This note follows a nanobody as it is changed step by step against DNA topoisomerase IV, the bacterial enzyme that unlinks daughter chromosomes; the chain used here may be only one domain of it. Every complex described is a computed model, and every judgement on binding comes from scoring those models, not from an experiment.

Target sequence: MKKIVLLIPILLLFTACYSPQRDCVQFKTGSFQFESYLNGELVTSTFVRNDSIEIDRFQGKTDTSSVRWINDCEYIVKNLNPKNMAEEKPLHIKILTTDRNSYTFEYGLVGQTKKQKGSVTKID
Starting nanobody: QVQLVETGGGLVQTGGSLRLSCKASGRISSIDSMGWFRQAPGKERDFVAKIDWDDGDKTYADSVKGRFTISRDNASNMVYLLMNNLKPEDTAVYYCAAGKLYITPTGTRLAGVYWGQGTQVTVSS

The predicted pose of the binder on its target:
């Protein structure tokens, strides 16, 4: 009888170690900041997302995109007013890990196997 | 820095063929696409064809579709434009171009374009 009681606490510790790393739903809406390098210079993009629209501000330019969630952690971004062929290309984003105010992700062009990784911070 | 050098231009009769070549050198690992533009006298520089570097996806202007073929050799960093059934309106300076994309989780932007010196193509009637 005492052996069974001791095994229950040990099993609970193992389940705590394997808890999910993602709570993606908290990032479906909000204000966010992304930093990256462009031509060796650190640049910043800020964006606001709701369930269906994302508005990005980068270097004084504003772009509006549609957002379509495939599941809780993956979504497609497509520019609604593309000004060239590069901006016509839709993006696939997959959230990899989440934290209290940030998430990591991989992203790339729809239909391509090449992916990049990044991190964003929720600023609201 | 990326440098592009075009070869293969020249004079050809209507209905003839030419193959343009573009050699890329320098920091070529940073380019995402290569292509061809052309500029006829008194006109703006027009898009002709583009090939994406990683997946080989090809795009053509309507005016050349079915007559021109873009291809690449990544081992030699070469891009080719095979021009068949040439017409007098194809007469132009042809420029090789290389595009660098800036891809973020919010969108894709053209971060830069590198240009070659151009090669003259003249199609006589």
């Amino acid at each position: 009888m005492k052996k069974i009681v001791l095994l229950i606490p040990i099993l609970l510790l193992f389940t705590a170690c394997y808890s999910p790393q993602r709570d993606c739903v908290q990032f479906k809406t909000g204000s966010f900041q992304f930093e990256s390098y462009l031509n060796g210079e650190l640049v910043t993009s800020t964006f606001v997302r709701n369930d269906s629209i994302e508005i990005d501000r980068f270097q004084g330019k504003t772009d509006t995109s549609s957002v379509r969630w495939i599941n809780d952690c993956e979504y497609i971004v497509k520019n609604l007013n593309p000004k060239n062929m590069a901006e016509e290309k839709p993006l696939h984003i997959k959230i990899l890990t989440t934290d209290r105010n940030s998430y990591t992700f991989e992203y790339g062009l729809v239909g391509q196997t090449k992916k990049q990784k990044g991190s964003v911070t929720k600023i609201d | 820095q990326v440098q592009l050098v075009e070869t293969g231009g020249g004079l050809v009769q209507t209905g003839g063929s030419l193959r343009l070549s573009c050699k890329a050198s320098g920091r070529i690992s940073s380019i995402d696409s290569m292509g061809w533009f052309r500029q006829a006298p008194g006109k703006e520089r027009d898009f002709v064809a583009k090939i994406d570097w990683d997946d080989g996806d090809k795009t053509y202007a309507d005016s050349v579709k079915g007559r021109f073929t873009i291809s690449r050799d990544n081992a030699s960093n070469m891009v080719y434009l095979l021009m068949n059934n040439l017409k007098p309106e194809d007469t132009a300076v042809y420029y090789c171009a290389a595009g660098k994309l800036y891809i973020t989780p919010t969108g894709t932007r053209l971060a830069g374009v590198y240009w070659g010196q151009g090669t003259q193509v003249t199609v006589s009637s």

Residues are numbered sequentially along each chain. The starting nanobody leans on a largely β-stranded face of the target, mostly through its long third loop (CDR3). Binder Y102, I103, T104 and P105 lie against a greasy patch that includes target F34, L38, F58, F105 and Y107. Beside it, binder R109 forms salt bridges with target D56 and D63, while T106 hydrogen-bonds to D56. At the other edge, binder D52 in CDR2 pairs with target K89, and framework F47 rests on M85. Each step below mutates the best design so far, called the template.

## Step 1: positions 104 and 107

The mutations are T to V at position 104 and G to H at position 107, both in CDR3. In the template, T104 packs against target F34, and G107 makes only slight contact with L91.

After these two mutations, the predicted affinity for the target is much lower, and the template stays as it is. The model finds no reliable placement for the variant, so no new contacts can be read. One possible reason is that histidine is far bulkier than glycine, but the pair is not separated.

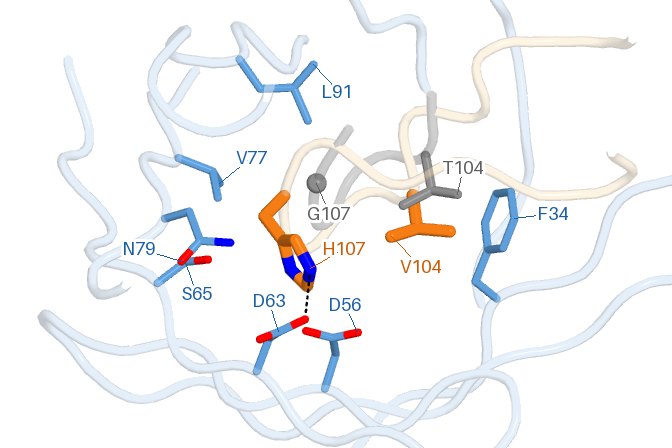
Close-up of T to V at position 104 and G to H at position 107, old side chains gray and new ones orange, with target residues including F34, D56, D63 and L91 in blue. Only one of the repeated predictions is pictured each time, with dashes for its possible hydrogen bonds; the text counts only contacts that most of the models share.

## Step 2: positions 108 and 110

The mutations are T to V at position 108 and L to I at position 110. T108 packs on target A86, which L110 only grazes.

According to the structural model, the pair increases predicted binding to the target, and both mutations enter the template. V108 now covers A86, K89 and L91, while I110 still makes only light contact, with N84 and A86. Valine probably suits this spot because it is less polar than threonine, though the change at 110 may contribute.

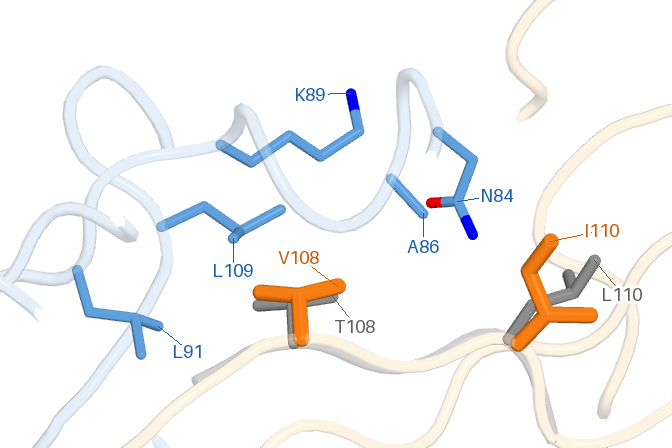
Close-up of T to V at position 108 and L to I at position 110, with target residues N84, A86, K89, L91 and L109.

## Step 3: positions 52 and 55

Two CDR2 residues change: D to E at position 52 and D to N at position 55. D52 holds a salt bridge with target K89, and D55 lies loosely near Q112.

The target bound by this variant is expected to associate more readily than with the template, so both mutations are kept. E52 preserves the salt bridge. N55 packs on Q112, and its side chain hydrogen-bonds to the backbone of G111. Binder D32 also pairs with K114, and D54 bonds to the backbone of T113. The added polar contacts plausibly explain the gain, without showing which mutation matters more.

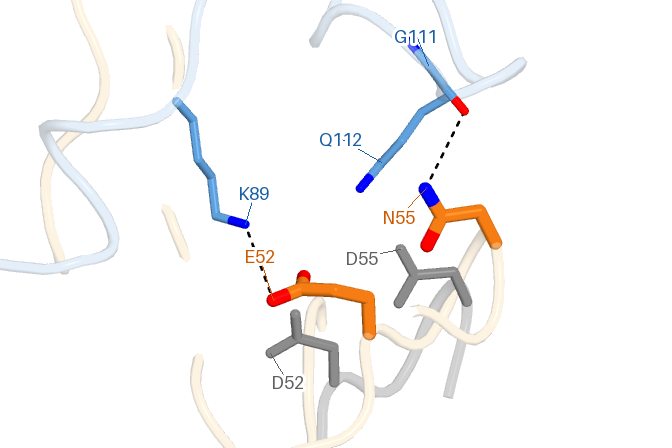
Close-up of D to E at position 52 and D to N at position 55, with target residues K89, G111 and Q112.

## Step 4: positions 53 and 109

W becomes L at position 53 in CDR2, and R becomes M at position 109 in CDR3. W53 has no steady contact with the target, whereas R109 bridges to D56 and D63 and packs on F58.

Looking at this pair, the computed binding verdict is strongly unfavorable, and the template is unchanged. The variant has no dependable pose. Methionine carries no charge to answer the two target acids, which is a likely reason.

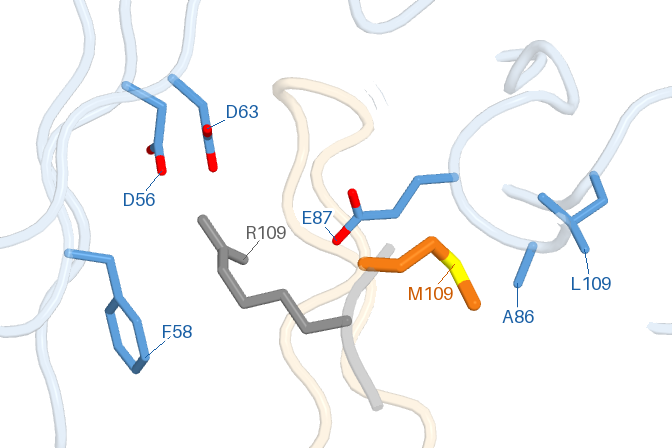
Close-up of R to M at position 109, with target residues including D56, F58, D63 and E87.

## Step 5: positions 56 and 109

This step combines G to D at position 56 with R to S at position 109. G56 has no steady contact; R109 is still the residue that bridges to target D56 and D63.

After these mutations, the affinity is predicted to be much lower, and the template stands. Binder D56 reaches nothing steadily, and S109 only brushes A86. Serine is short and uncharged, so the loss of the salt bridges probably counts heavily.

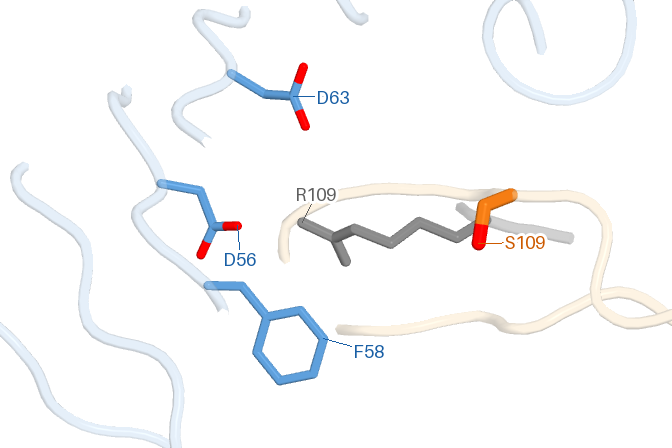
Close-up of R to S at position 109, with target residues D56, F58 and D63.

## Step 6: positions 54 and 108

The mutations are D to G at position 54 and V to M at position 108. D54 packs on target Q112 and hydrogen-bonds to T113, through both its backbone and its side chain. V108 packs on A86, K89 and L91.

According to the structural model, the pair decreases predicted binding, and the template is retained. The binder shifts on the target. G54 merely grazes M85, and M108 touches A86 and L109. New contacts between binder K100 and Y102 and target E41 do not make up for the change, and the D32 to K114 salt bridge disappears. Glycine has no side chain to replace the polar contacts of D54, a probable part of the loss.

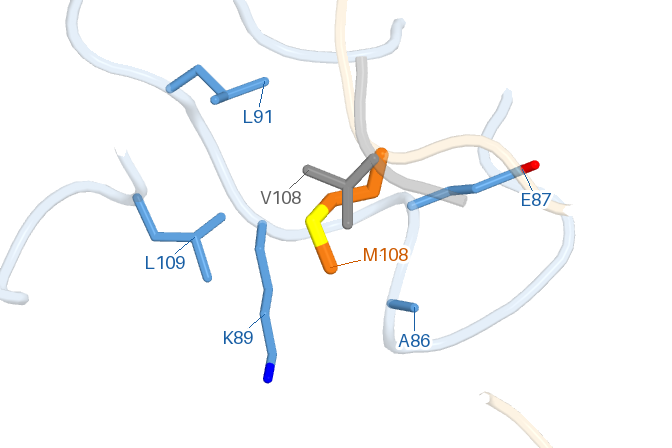
Close-up of V to M at position 108, with target residues A86, E87, K89, L91 and L109.

## Step 7: positions 107 and 109

Here G becomes R at position 107 and R becomes M at position 109. G107 sits lightly near target L91, and R109 bridges to D56 and D63 while packing on F58.

The target bound by this variant is predicted to associate more readily than with the template, which now takes up both mutations. R107 assumes the salt bridges with D56 and D63, and M109 keeps the packing on F58. The positive charge appears to have moved rather than vanished, which would fit the poor result for M109 when position 107 was still glycine.

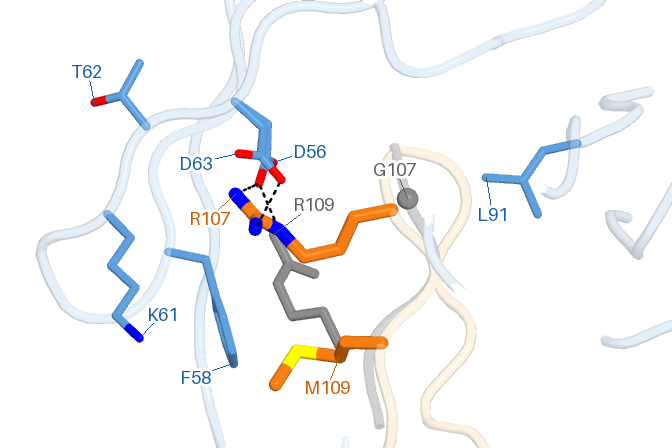
Close-up of G to R at position 107 and R to M at position 109, with target residues including D56, F58, D63 and L91.

## Step 8: positions 52, 102, 109 and 110

Four mutations come together: E to D at position 52, Y to F at position 102, M to K at position 109 and I to P at position 110. E52 pairs with target K89, Y102 packs on L38 and F58, M109 packs on F58, and I110 lies lightly near N84 and A86.

Looking at this set, the computed binding verdict is unfavorable, and the template holds. D52 keeps its salt bridge and F102 its packing. P110 packs on N84 and A86, while K109 leaves F58 to pair with E87. The backbone hydrogen bond of I103 to Y107 is lost, as is that of D54 to the backbone of K114. Trading a greasy side chain for a charged one beside F58 may be costly, but four changes cannot be untangled.

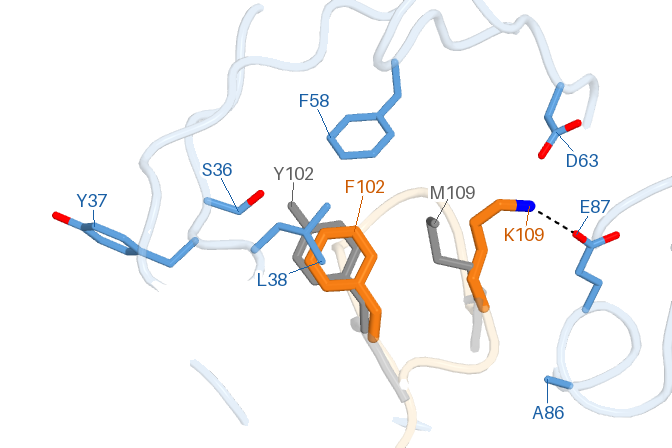
Close-up of Y to F at position 102 and M to K at position 109, with target residues including L38, F58, A86 and E87.

## Step 9: positions 33 and 104

The mutations are S to D at position 33 in CDR1 and T to S at position 104. S33 has no steady contact, and T104 packs on target F34.

After these mutations, the predicted affinity is about the same, so the template is not replaced. S104 still packs on F34, and D33 finds no steady partner. E52 gains a hydrogen bond to Q112, while several bonds and contacts elsewhere drop out. Serine resembles threonine in polarity and is only slightly smaller, consistent with so little change.

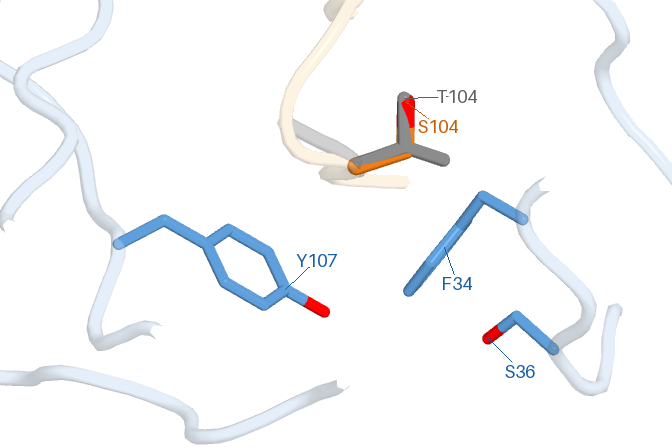
Close-up of T to S at position 104, with target residues F34, S36 and Y107.

## Step 10: positions 104 and 112

T to S at position 104 is tried again, now with G to E at position 112. T104 packs on target F34; G112 has no steady contact.

According to the structural model, this pair increases predicted binding, and both mutations join the template. S104 holds its place on F34, and E112 touches nothing steadily. Two contacts even disappear: the backbone hydrogen bond of I103 to Y107 and the packing of T106 on E54. The contacts therefore do not explain the gain.

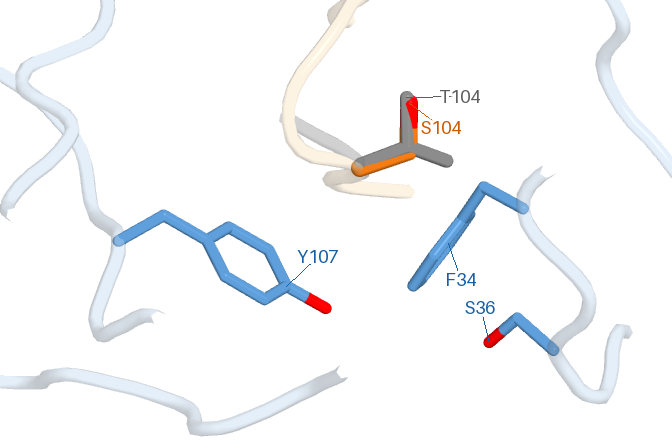
Close-up of T to S at position 104, here combined with G to E at position 112, with target residues F34, S36 and Y107.

## Step 11: positions 33, 53, 56 and 99

Four mutations are made: S to D at position 33, W to L at position 53, G to D at position 56 and G to I at position 99. None of the old residues has a steady contact with the target.

The target bound by this variant is expected to associate more readily than with the template, and all four are carried forward. D33 now forms a salt bridge with K89, and E52 hydrogen-bonds to Q112. The other three new residues remain without steady contact. An extra negative charge near K89 is a plausible help, but the model does not isolate it.

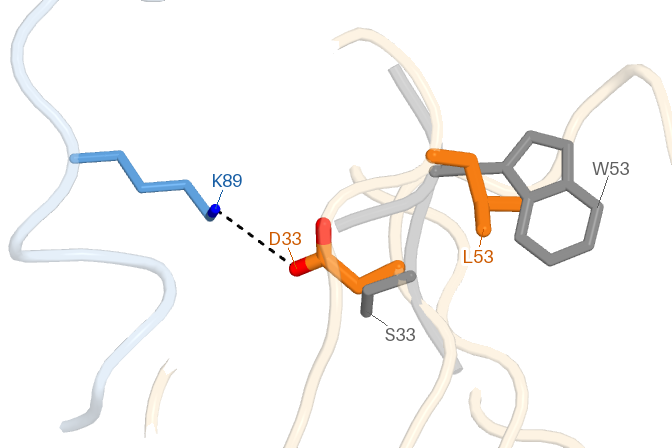
Close-up of S to D at position 33 and W to L at position 53, with target residue K89.

## Step 12: positions 54 and 105

The mutations are D to L at position 54 and P to E at position 105. D54 packs on target Q112 and hydrogen-bonds to T113 and to the backbone of K114. P105 packs on F34, F105 and Y107.

Looking at this pair, the computed binding verdict is strongly unfavorable, and the template remains. No trustworthy pose emerges. Glutamate would place a charge among aromatic residues, while leucine cannot form the hydrogen bonds of D54; either could contribute.

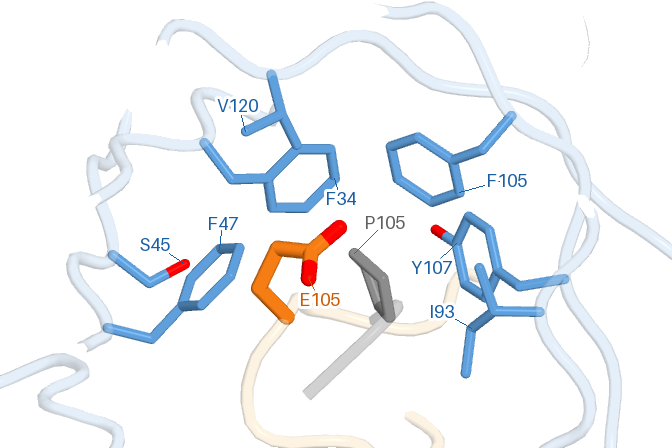
Close-up of P to E at position 105, with target residues including F34, F47, F105 and Y107.

## Step 13: positions 55 and 109

N becomes D at position 55, and M becomes R at position 109. The N55 side chain hydrogen-bonds to the backbone of target G111, and M109 packs on F58.

After these mutations, the predicted affinity is lower, and the template is kept. D55 only skims G111 and Q112. R109 pairs with D63 and E87, but Y102 loses its packing on F58, S104 its packing on F34, and R107 its bond to the backbone of D56. With R107 already present, a second arginine may compete for the same acidic ground.

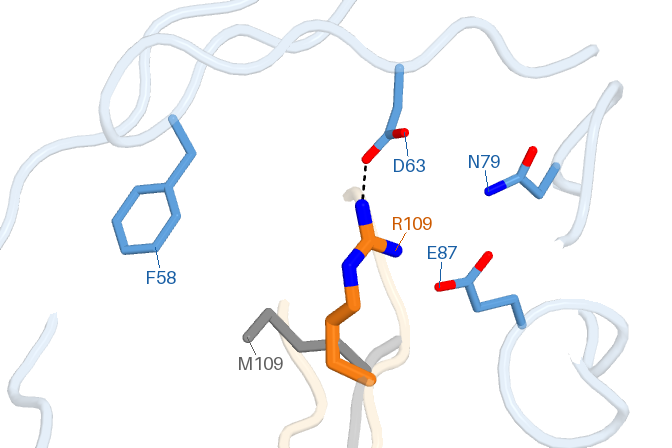
Close-up of M to R at position 109, with target residues F58, D63, N79 and E87.

## Step 14: positions 104 and 106

The mutations are S to G at position 104 and T to A at position 106. S104 packs on target F34; T106 packs on F47 and D56 and hydrogen-bonds to D56.

According to the structural model, the pair greatly decreases predicted binding, and the template is untouched. The variant's placement is too uncertain to read. Alanine lacks the hydroxyl of threonine, so the bond to D56 may be missed, though glycine at 104 could matter as well.

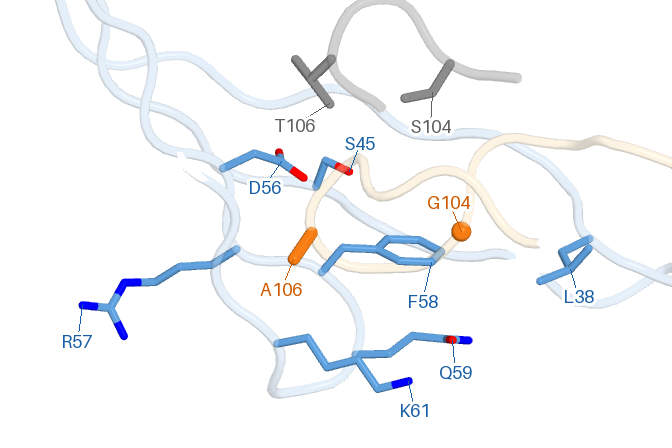
Close-up of S to G at position 104 and T to A at position 106, the variant laid onto the earlier design's pose, with target residues including L38, D56 and F58.

## Step 15: positions 54, 103, 105 and 106

Four mutations are combined: D to A at position 54, I to L at position 103, P to K at position 105 and T to G at position 106. D54 bonds around target Q112 to K114, I103 packs on Y107 and L109, P105 lies among F34, F105 and Y107, and T106 holds F47 and D56.

The target bound by this variant is predicted to associate far less readily than with the template, which does not change. Again the model offers no secure pose. Lysine at 105 would bring a charge into an aromatic pocket, one likely problem among four changes.

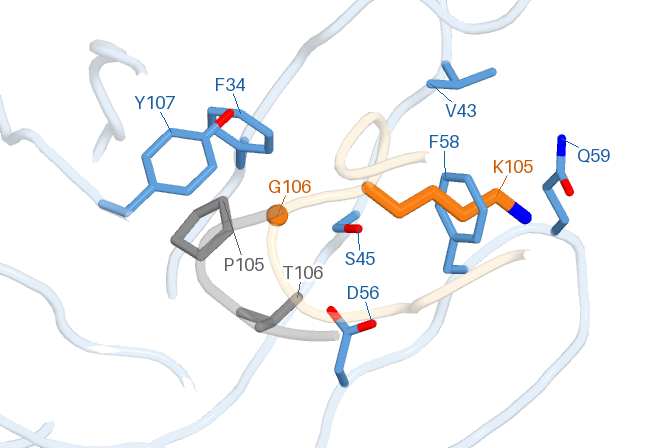
Close-up of P to K at position 105 and T to G at position 106, the variant laid onto the earlier design's pose, with target residues including F34, D56, F58 and Y107.

## Step 16: positions 54 and 110

The mutations are D to N at position 54 and I to F at position 110. D54 contacts target Q112 and hydrogen-bonds to T113 and the backbone of K114; I110 packs on A86.

Looking at this pair, the computed binding verdict is strongly unfavorable, and the template survives. N54 keeps Q112 but loses T113 and K114. F110 turns from A86 to L38, and Y102 no longer packs on F58. Phenylalanine is much larger than isoleucine and may disturb its neighbors, while asparagine lacks aspartate's charge.

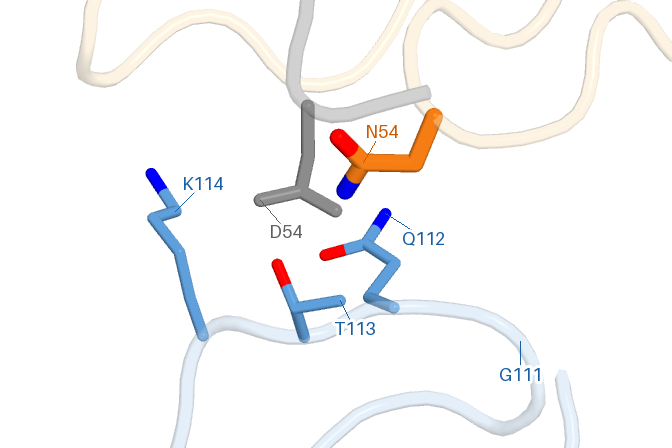
Close-up of D to N at position 54, with target residues G111, Q112, T113 and K114.

## Step 17: positions 55, 101, 102 and 103

The mutations are N to D at position 55, L to I at position 101, Y to H at position 102 and I to S at position 103. N55 bonds to the backbone of target G111, L101 packs on K89, Y102 on L38, V43 and F58, and I103 on Y107 and L109.

After these mutations, the predicted affinity is much lower, and the template is unchanged. The model cannot place the variant with confidence. Serine is small and polar where isoleucine meets greasy residues, a probable contributor.

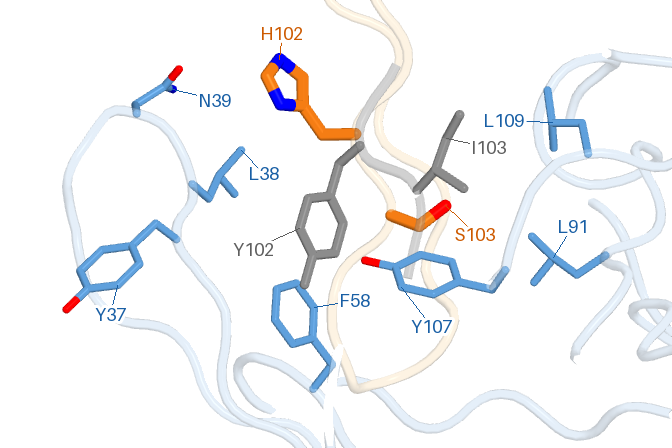
Close-up of Y to H at position 102 and I to S at position 103, the variant laid onto the earlier design's pose, with target residues including L38, F58, Y107 and L109.

## Step 18: positions 103 and 105

I becomes L at position 103, and P becomes I at position 105. I103 packs on target Y107 and L109; P105 packs on F34, F105 and Y107.

According to the structural model, the pair strongly decreases predicted binding, and the template stays. The binder shifts. L103 gains packing on L91 and G108 and a backbone hydrogen bond to Y107, but I105 no longer meets F105, and R107 loses its bond to the backbone of D56. Both new residues are greasy, so greasiness alone does not seem to be enough; shape may matter here.

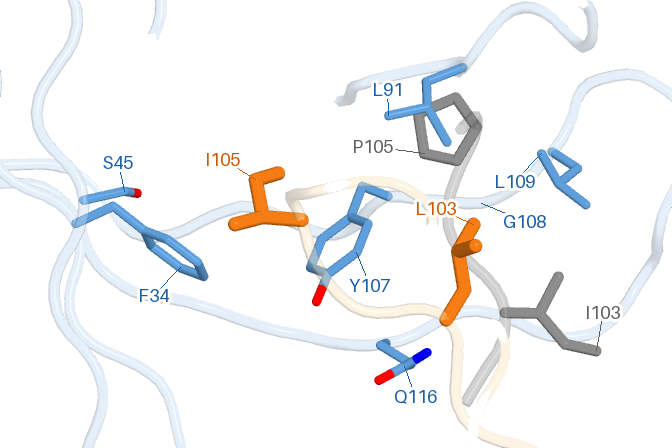
Close-up of I to L at position 103 and P to I at position 105, the old binder laid onto the new pose, with target residues including F34, L91, Y107 and L109.

## What this target wants from a binder

The overall best design is the variant from step 11, predicted to bind far better than the starting nanobody.

Final nanobody: QVQLVETGGGLVQTGGSLRLSCKASGRISSIDDMGWFRQAPGKERDFVAKIELDNDDKTYADSVKGRFTISRDNASNMVYLLMNNLKPEDTAVYYCAAIKLYISPTRVMIAEVYWGQGTQVTVSS

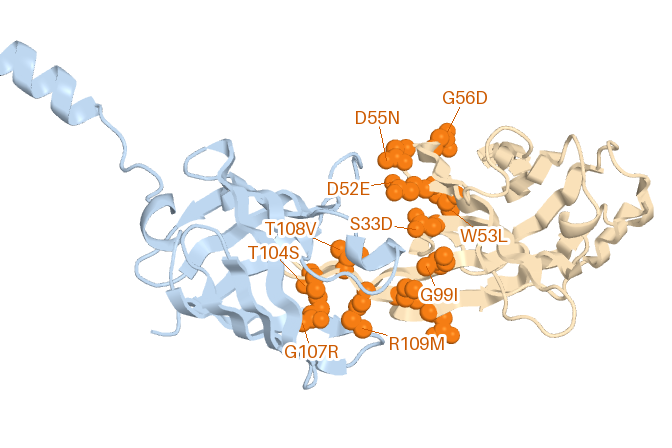
The whole final complex, target pale blue and binder pale orange, with the side chains that differ from the start as orange spheres.

The predictions favor a greasy CDR3 center set between two polar edges. At the center, binder Y102, I103 and P105 cover target L38, F58, F105, Y107 and L109. Every replacement tried at these three positions falls in a weaker variant, always alongside other mutations. Keeping an aromatic residue at 102, isoleucine at 103 and proline at 105 is the safer course, and charge at 105 looks especially risky. Position 104 accepts threonine or serine against F34, while the variants with valine or glycine there do poorly.

Next to this center, target D56 and D63 call for a positive charge. Arginine at 107 with methionine at 109 is the favored arrangement; removing the arginine at 109 without supplying one at 107 goes badly, and adding a second positive charge at 109 does not help. Threonine at 106 is worth keeping for its bond to D56. Valine at 108 and isoleucine at 110 suit the area around A86, where the larger methionine and phenylalanine both appear in weaker variants.

On the CDR1 and CDR2 side, target K89 favors acids, supplied by E52 and D33. Aspartate at 54 seems hard to replace: glycine, leucine, alanine and asparagine all accompany losses. Asparagine at 55 is preferred to aspartate in the combinations tried. Positions 53, 56, 99 and 112 touch nothing steadily, so their part in the predicted gains remains unexplained.